Mutations in a nanobody against a Paenibacillus YmaF family protein

The target was a YmaF family protein from Paenibacillus.

Target sequence, possibly a single domain of the protein: MDKESAMPQQKVREQPAHAHFYRAVTSVSLGHSHILEFYVYPANGDAYDGHQHNYQGHTMVNRGHFHRVIGTTGPAIPLPDGSHIHEVYDRVDDEPFSFQGGYYSTETGIPRHEHTFEGPTGPGIGYWPPGW

Starting nanobody, numbered sequentially rather than by an antibody scheme: QVQLQESGGGLVQAGGSLRLSCAASGSTDSIHQMGWYRQAPGKQRELVAAINNRGRAFYANSVKGRFTISRDNAANTVYLQMNSLKPEDTAVYYCNVFVITRDLGFEDYWGQGTQVTVSS

In silico complex, binder last:
Amino acid sequence: MDKESAMPQQKVREQPAHAHFYRAVTSVSLGHSHILEFYVYPANGDAYDGHQHNYQGHTMVNRGHFHRVIGTTGPAIPLPDGSHIHEVYDRVDDEPFSFQGGYYSTETGIPRHEHTFEGPTGPGIGYWPPGW
Amino acid sequence: QVQLQESGGGLVQAGGSLRLSCAASGSTDSIHQMGWYRQAPGKQRELVAAINNRGRAFYANSVKGRFTISRDNAANTVYLQMNSLKPEDTAVYYCNVFVITRDLGFEDYWGQGTQVTVSS
């Protein structure tokens, strides 16, 4: 499924495609946390239409492992300057992974555990120019 | 493979209340988020409210404080309590279920829609 099929399906020129950067430190679990940085998938939208963005990524490595993340943001929240942000509030996949020479696999030496993450995205980036 | 059964729409006077419900059946273990979108004539479909599998609710600014979304996980059912209804809430309301598949794809399932009409 692409994000446009689930959300506005129309090609609306006043709702240009864009993305947001997200950065957070996860909650502490088993005595550690992870840094999480990703761009959300592009979506068509503006500050007032309540659109959401899907995301997928993984945490940075800490203590020999990382976690995958996958989900969707909250709706657009307009800011006074005309830009917008989105709330993120979710948890990582509980399976720990480590990189193995070009691949990754379950890190069997670390028990399954969760971390939560929350906070806003940055403002929208990558908008189509006006007049498309 | 998720099927949705919506109910609860209708005609109501401004200031009134309605409660929408949407029951999901089928392959429900992969549901990440359930929610409601609406579409008024001549407008684009917009998110009204959603609740994720951690219980976090998200609301459009236009409905905050008036609408409440809740979820019964045992019944795989989402509810939208719509209070203090206004004529601008008039729309077809669609239940949505957002699924993250085992191969890490995204899928959305949609109900057939239920009309909500708020008279002044």

All the structures and outcomes described here were computed predictions, and none was measured at the bench.

Mutant 1. With R54L in CDR2 of the binder, predicted binding to the target went up sharply. The arginine had lain against target D90, R91 and T116 and hydrogen-bonded to the D90 backbone, but that put its positive charge next to that of R91. Leucine gave up the hydrogen bond and rested on target Y89, D90 and R91. Elsewhere, binder R56 gained a salt bridge to target E118, and binder F98 reached target G71. Relief of charge repulsion probably outweighed the lost bond, and this mutant became the working design.

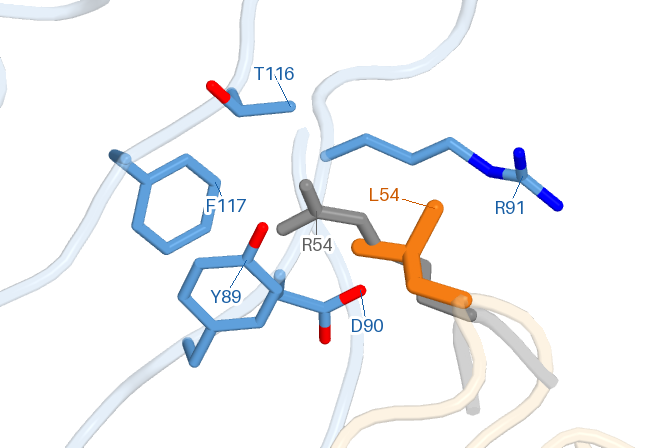
R54L beside target Y89, D90, R91 and T116, with the old side chain in gray, the new one in orange and target residues in blue. Each close-up shows one of several predicted models, with close polar atoms joined by dashes; a bond that most other predictions lack is treated as absent in the text.

Mutant 2. Taken on its own, Q33N in CDR1 appeared to disfavor predicted binding strongly. The glutamine had made a hydrogen bond to target Q52. Asparagine offered the same amide on a side chain one carbon shorter, which may have been poorly placed in this version of the interface. The mutant could not be positioned reliably on the target, however, so there were no new contacts to check that against. The working design kept Q33.

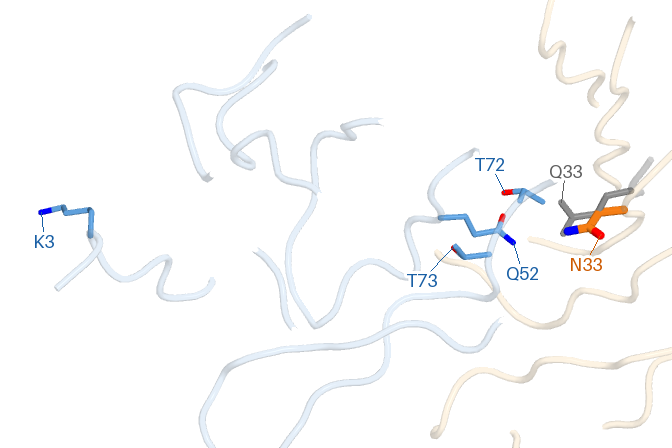
Q33N with target K3, Q52, T72 and T73.

Mutant 3. The binder with I100H in CDR3 was expected to bind far less avidly than the working design. Binder I100 had sat against target I70, a simple pairing of two aliphatic side chains. With histidine, no trustworthy complex emerged. A flat, polar ring was presumably a poor partner for this hydrophobic spot, and the mutation was dropped.

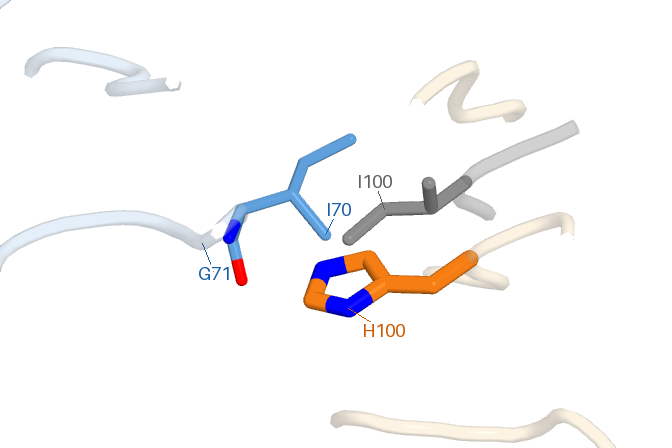
I100H next to target I70 and G71.

Mutant 4. When F58I was made in CDR2, modelled binding fell steeply. The phenylalanine had covered target G74, P75 and E87, whereas the isoleucine mutant had no convincing binding mode. Glycine leaves the backbone exposed and proline stacks well against aromatic rings, so this patch likely suited a broad, flat face better than a shorter, branched side chain. F58 stayed in the working design.

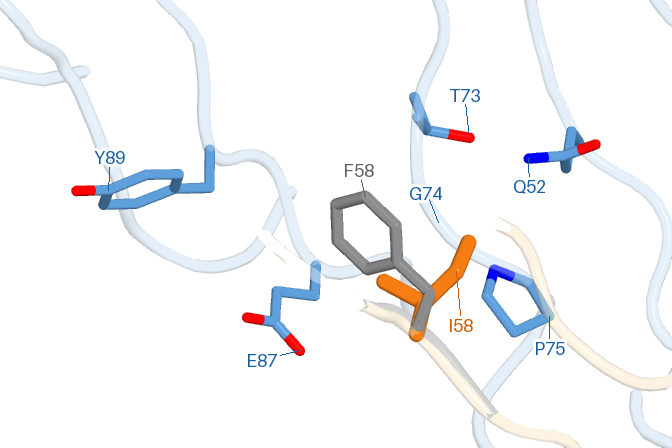
F58I near target G74, P75, E87 and Y89, with the mutant superimposed on the earlier design's pose.

Mutant 5. By itself, F106W in CDR3 appeared to disfavor binding in the prediction. Tryptophan touched the same target residues as phenylalanine had, Y41, N54 and I70, and the backbone of binder L104 even gained a hydrogen bond to target Q56. The contacts therefore did not explain the decline, although the larger ring may have fitted less comfortably. It was not carried forward.

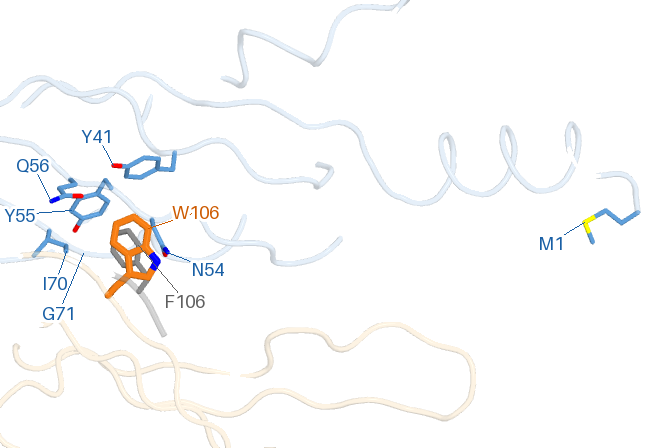
F106W among target Y41, N54, Q56 and I70.

Mutant 6. The binder with both Q33N and F98Y was predicted to bind more avidly than the working design. N33 kept the hydrogen bond to target Q52, added one to the target T73 backbone, and leaned on T72. In CDR3, the ring at position 98 moved from target N54, G71 and T72 to Q52 and T72. The whole nanobody shifted as well: its H32 met target T72, its framework Y37 lay against target G50 and bonded to that backbone, and its L47 left target Q52.

Since Q33N alone had done so badly, F98Y evidently changed what position 33 could accept, perhaps through the shift. F98Y was not tried alone, so the gain belonged to the pair, and both entered the working design.

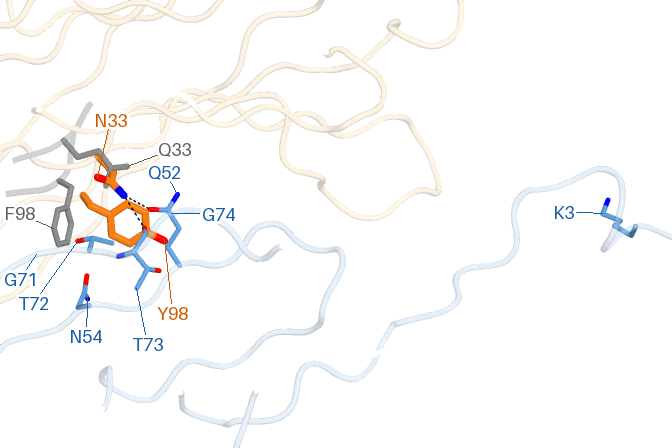
Q33N and F98Y with target Q52, N54, G71, T72 and T73.

Mutant 7. On making R56K in CDR2, computed binding dropped a long way. Lysine still lay against target Y89 but lost the salt bridge that arginine had made with target E118. The changes spread to CDR1, where binder H32 and N33 came off target T72 and N33 lost its bond to target Q52. New contacts from binder L104 to target Q56 and R68 did not compensate. Positive charge alone seemed insufficient, and the reach and shape of the guanidinium group probably mattered. R56 was retained.

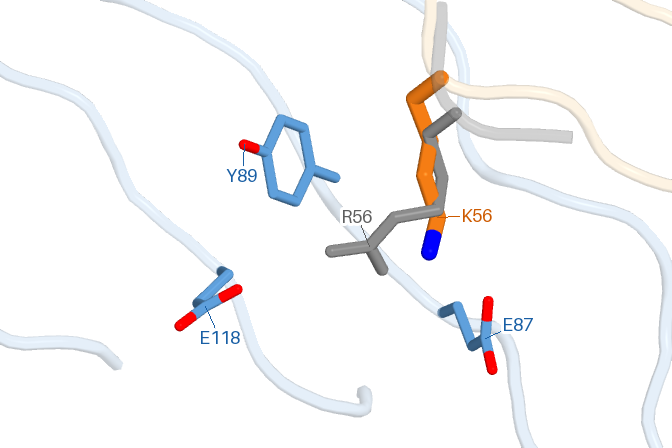
R56K alongside target E87, Y89 and E118.

Mutant 8. As a single change, F58Y appeared to favor modelled binding. Tyrosine covered target G74, P75 and E87 just as phenylalanine had, preserving the aromatic face that isoleucine had removed. No new hydrogen bond appeared, so the contacts left the gain unexplained, though a hydroxyl may have suited the polar surroundings of E87. Y58 joined the working design.

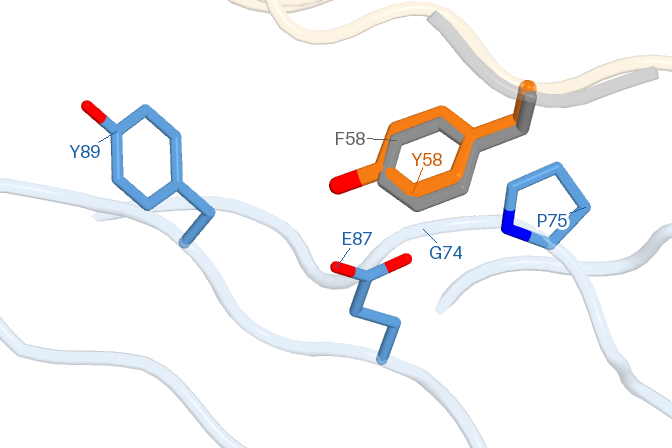
F58Y against target G74, P75, E87 and Y89.

Mutant 9. The binder with D108E in CDR3 was expected to bind about as avidly as the working design. Neither aspartate nor glutamate made a persistent contact with the target. Adding one carbon while keeping the charge apparently mattered little at such a position, and D108 was left in place.

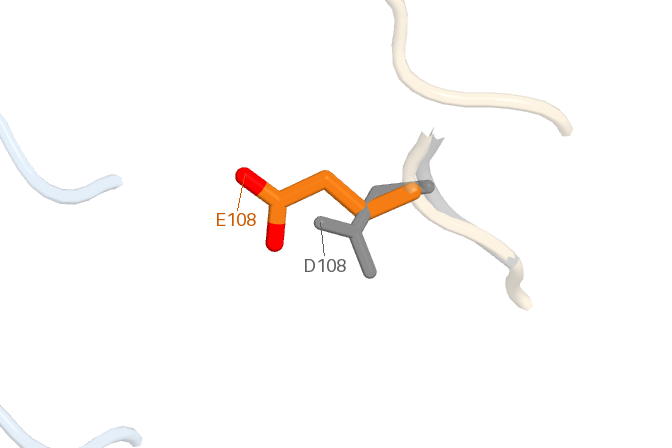
D108E, with no target residue near enough to be drawn.

Mutant 10. With H32Y and N33H made together in CDR1, predicted binding went down markedly. Binder H32 had rested on target G71 and T72 and hydrogen-bonded to D90, whereas tyrosine only grazed target I70. Histidine at position 33 still touched target T72 but made neither of the asparagine's hydrogen bonds. Binder Y37 also lost target G50, and binder A50 lost target P75. Two bulkier side chains may have kept the loop from seating, though the damage could not be assigned to either one. Neither was kept.

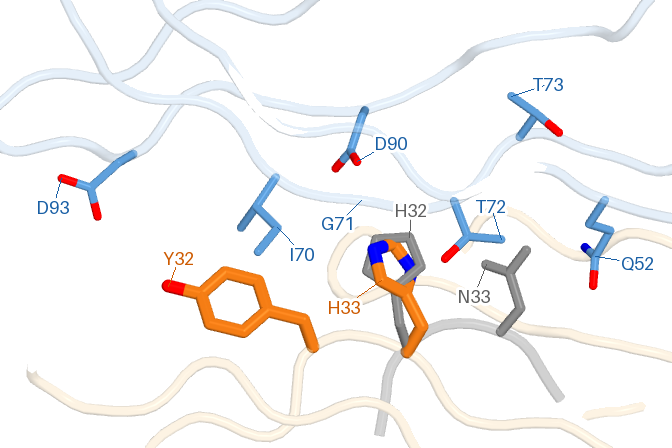
H32Y and N33H with target Q52, I70, G71, T72, T73 and D90.

Mutant 11. Considered alone, F106Y appeared to disfavor computed binding. The ring left its site on target Y41, N54 and I70 and lay against A43 instead, while binder L104 lost target I70. There were additions, including hydrogen bonds from binder Y98 to the target Q52 backbone and from the binder V99 backbone to target N54, but they were not enough. The hydroxyl was perhaps hard to accommodate where phenylalanine had sat. The working design kept F106.

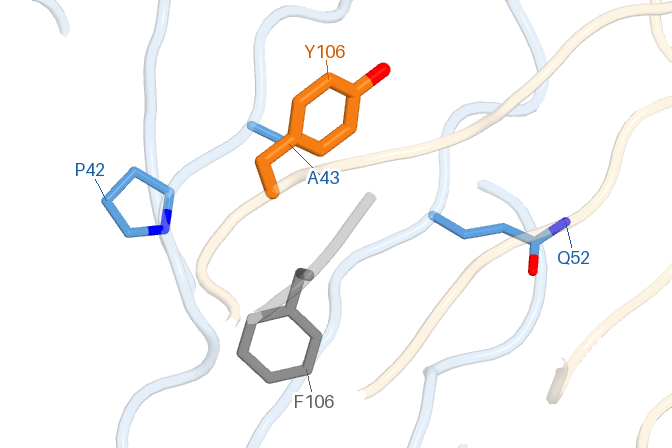
F106Y near target P42, A43 and Q52, with the previous binder superimposed on the new pose.

Mutant 12. The binder with N33S was predicted to bind more avidly than the working design. Serine preserved the hydrogen bond to target Q52 and the contact with T72, but gave up the bond to the T73 backbone. Binder Y37 also lost its hydrogen bond to target Q52. The contacts thus offered no direct reason for the improvement; possibly a smaller polar residue fitted more easily in the arrangement adopted since mutant 6. S33 was carried forward.

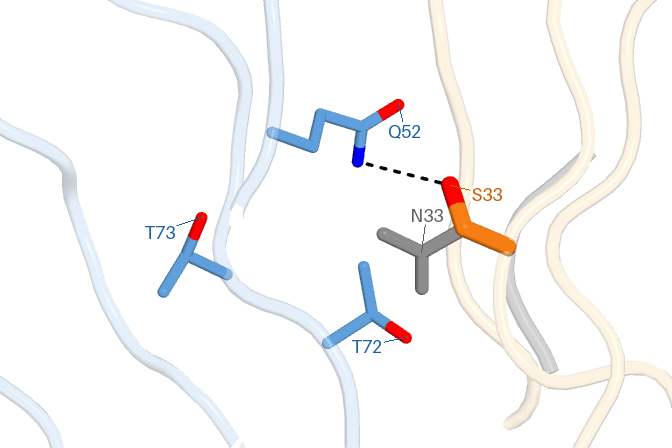
N33S beside target Q52, T72 and T73.

Mutant 13. When Y58L was introduced, modelled binding fell heavily. The tyrosine had lain across target G74, P75 and E87, and with leucine the binder could no longer be placed with any certainty. This echoed the isoleucine result and suggested that hydrophobicity was no substitute for an aromatic ring on this surface. Y58 remained.

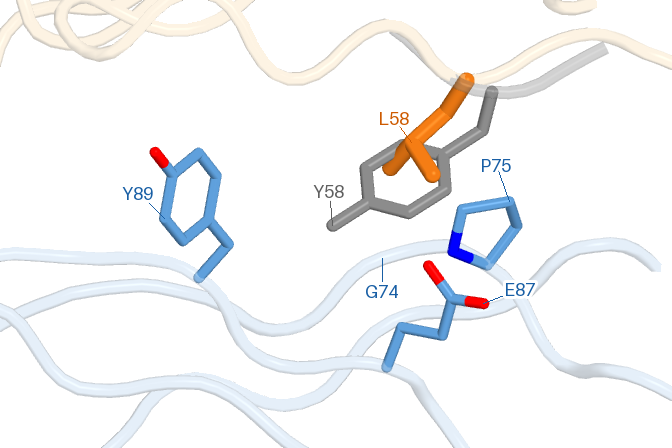
Y58L with target G74, P75, E87 and Y89.

Mutant 14. In isolation, I100L appeared to disfavor predicted binding severely. Leucine still met target I70, but the nanobody shifted, separating binder S33 from target T72 and binder A50 from target P75, and loosening binder Y37 against target G50. Simply moving the side chain's branch point seemed to have disturbed the seating of the whole binder. Together with I100H, this pointed to a need for isoleucine's shape as well as its hydrophobicity. The mutation was discarded.

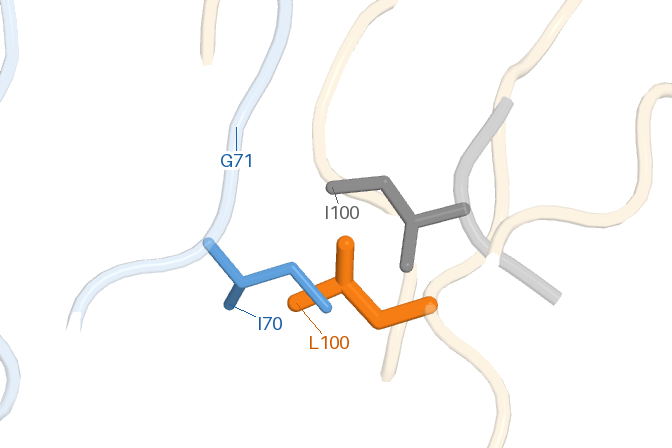
I100L next to target I70 and G71.

Mutant 15. The binder with N96D, at the base of CDR3, was expected to bind much less avidly than the working design. Asparagine had only brushed target Q52, whereas aspartate formed a salt bridge with target K3. At the same time, binder S33 lost its packing against target T72, and binder A50 came away from target P75. The new ion pair may not have repaid those losses and the cost of drawing a charge out of water. N96 stayed.

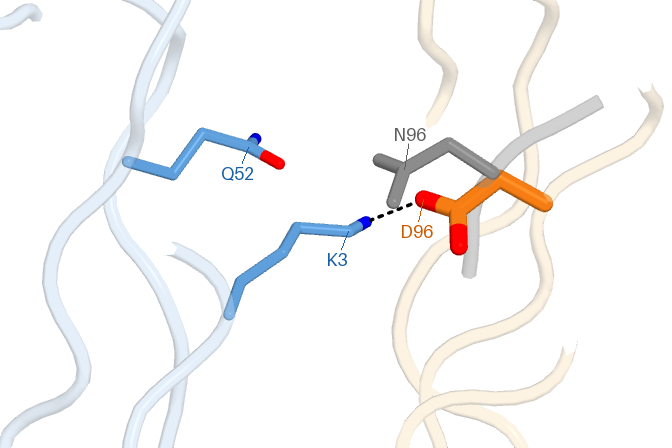
N96D with target K3 and Q52.

Mutant 16. With F106K in the binder, computed binding went down sharply. Lysine still reached target N54 and I70, but the contact with target Y41 was gone and the nanobody moved. Binder Y37 and L47 regained target Q52, and binder Y58 bonded to the target Y89 backbone. In exchange, binder H32 left target G71 and T72, and binder S33 lost its bond to target Q52. A flexible, charged chain was probably a poor replacement for a ring lying against Y41 and I70, and it was not adopted.

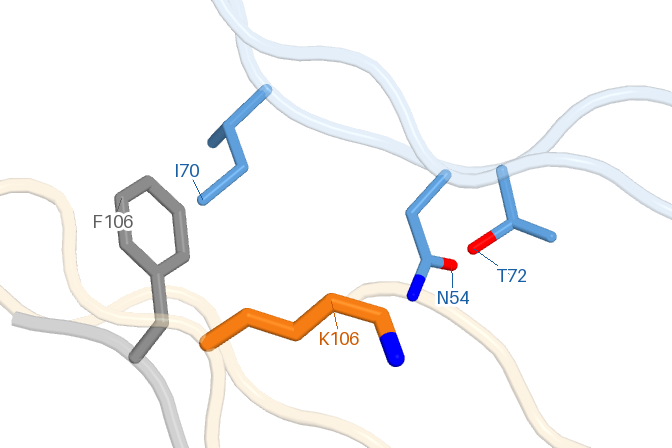
F106K near target N54, I70 and T72, with the previous binder superimposed on the new pose.

The best design overall was mutant 12, which differed from the starting nanobody by Q33S, R54L, F58Y and F98Y. It was predicted to bind far better than the start, and its interface was modelled with confidence.

Final sequence: QVQLQESGGGLVQAGGSLRLSCAASGSTDSIHSMGWYRQAPGKQRELVAAINNLGRAYYANSVKGRFTISRDNAANTVYLQMNSLKPEDTAVYYCNVYVITRDLGFEDYWGQGTQVTVSS

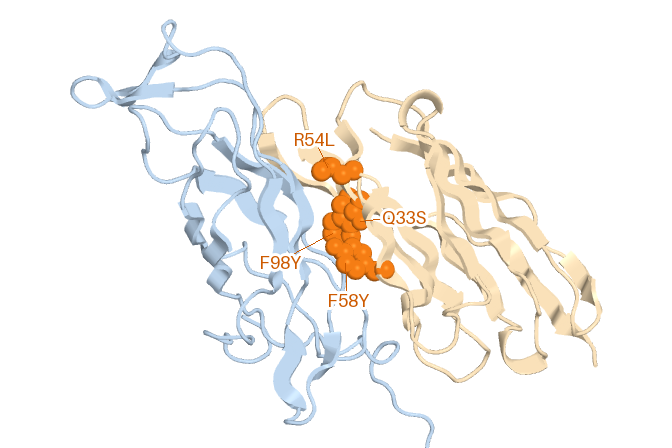
The whole final complex, with the target in pale blue, the binder in pale orange and the side chains that differ from the start as orange spheres.

The predictions favored a binder that engaged this target with all three CDRs. In CDR1, that meant H32 against target G71, T72 and D90, and a small polar residue at position 33 bonding to target Q52. Serine did best there, in the company of binder Y98 on target Q52 and T72, and these two binder positions were best chosen together. In CDR2, the preferred residues were an uncharged leucine at 54 beside target R91, arginine at 56 to reach target E118, and an aromatic ring at 58, ideally tyrosine, over target G74 and P75. In CDR3, I100, L104 and F106 formed a hydrophobic group around target I70, and every replacement tried at 100 or 106 was unfavorable. Binder Y37 on target G50, L47 and A50 on target P75, and N52 on the target Y89 backbone completed the interface, though none of them was varied.

The predictions argued against a positive charge facing target R91, aliphatic residues at binder position 58, enlarging 32 and 33 together, and introducing aspartate at 96 or lysine at 106. Even conservative swaps at 56, 100 and 106 were costly, and a new hydrogen bond or salt bridge was no guarantee of better predicted binding.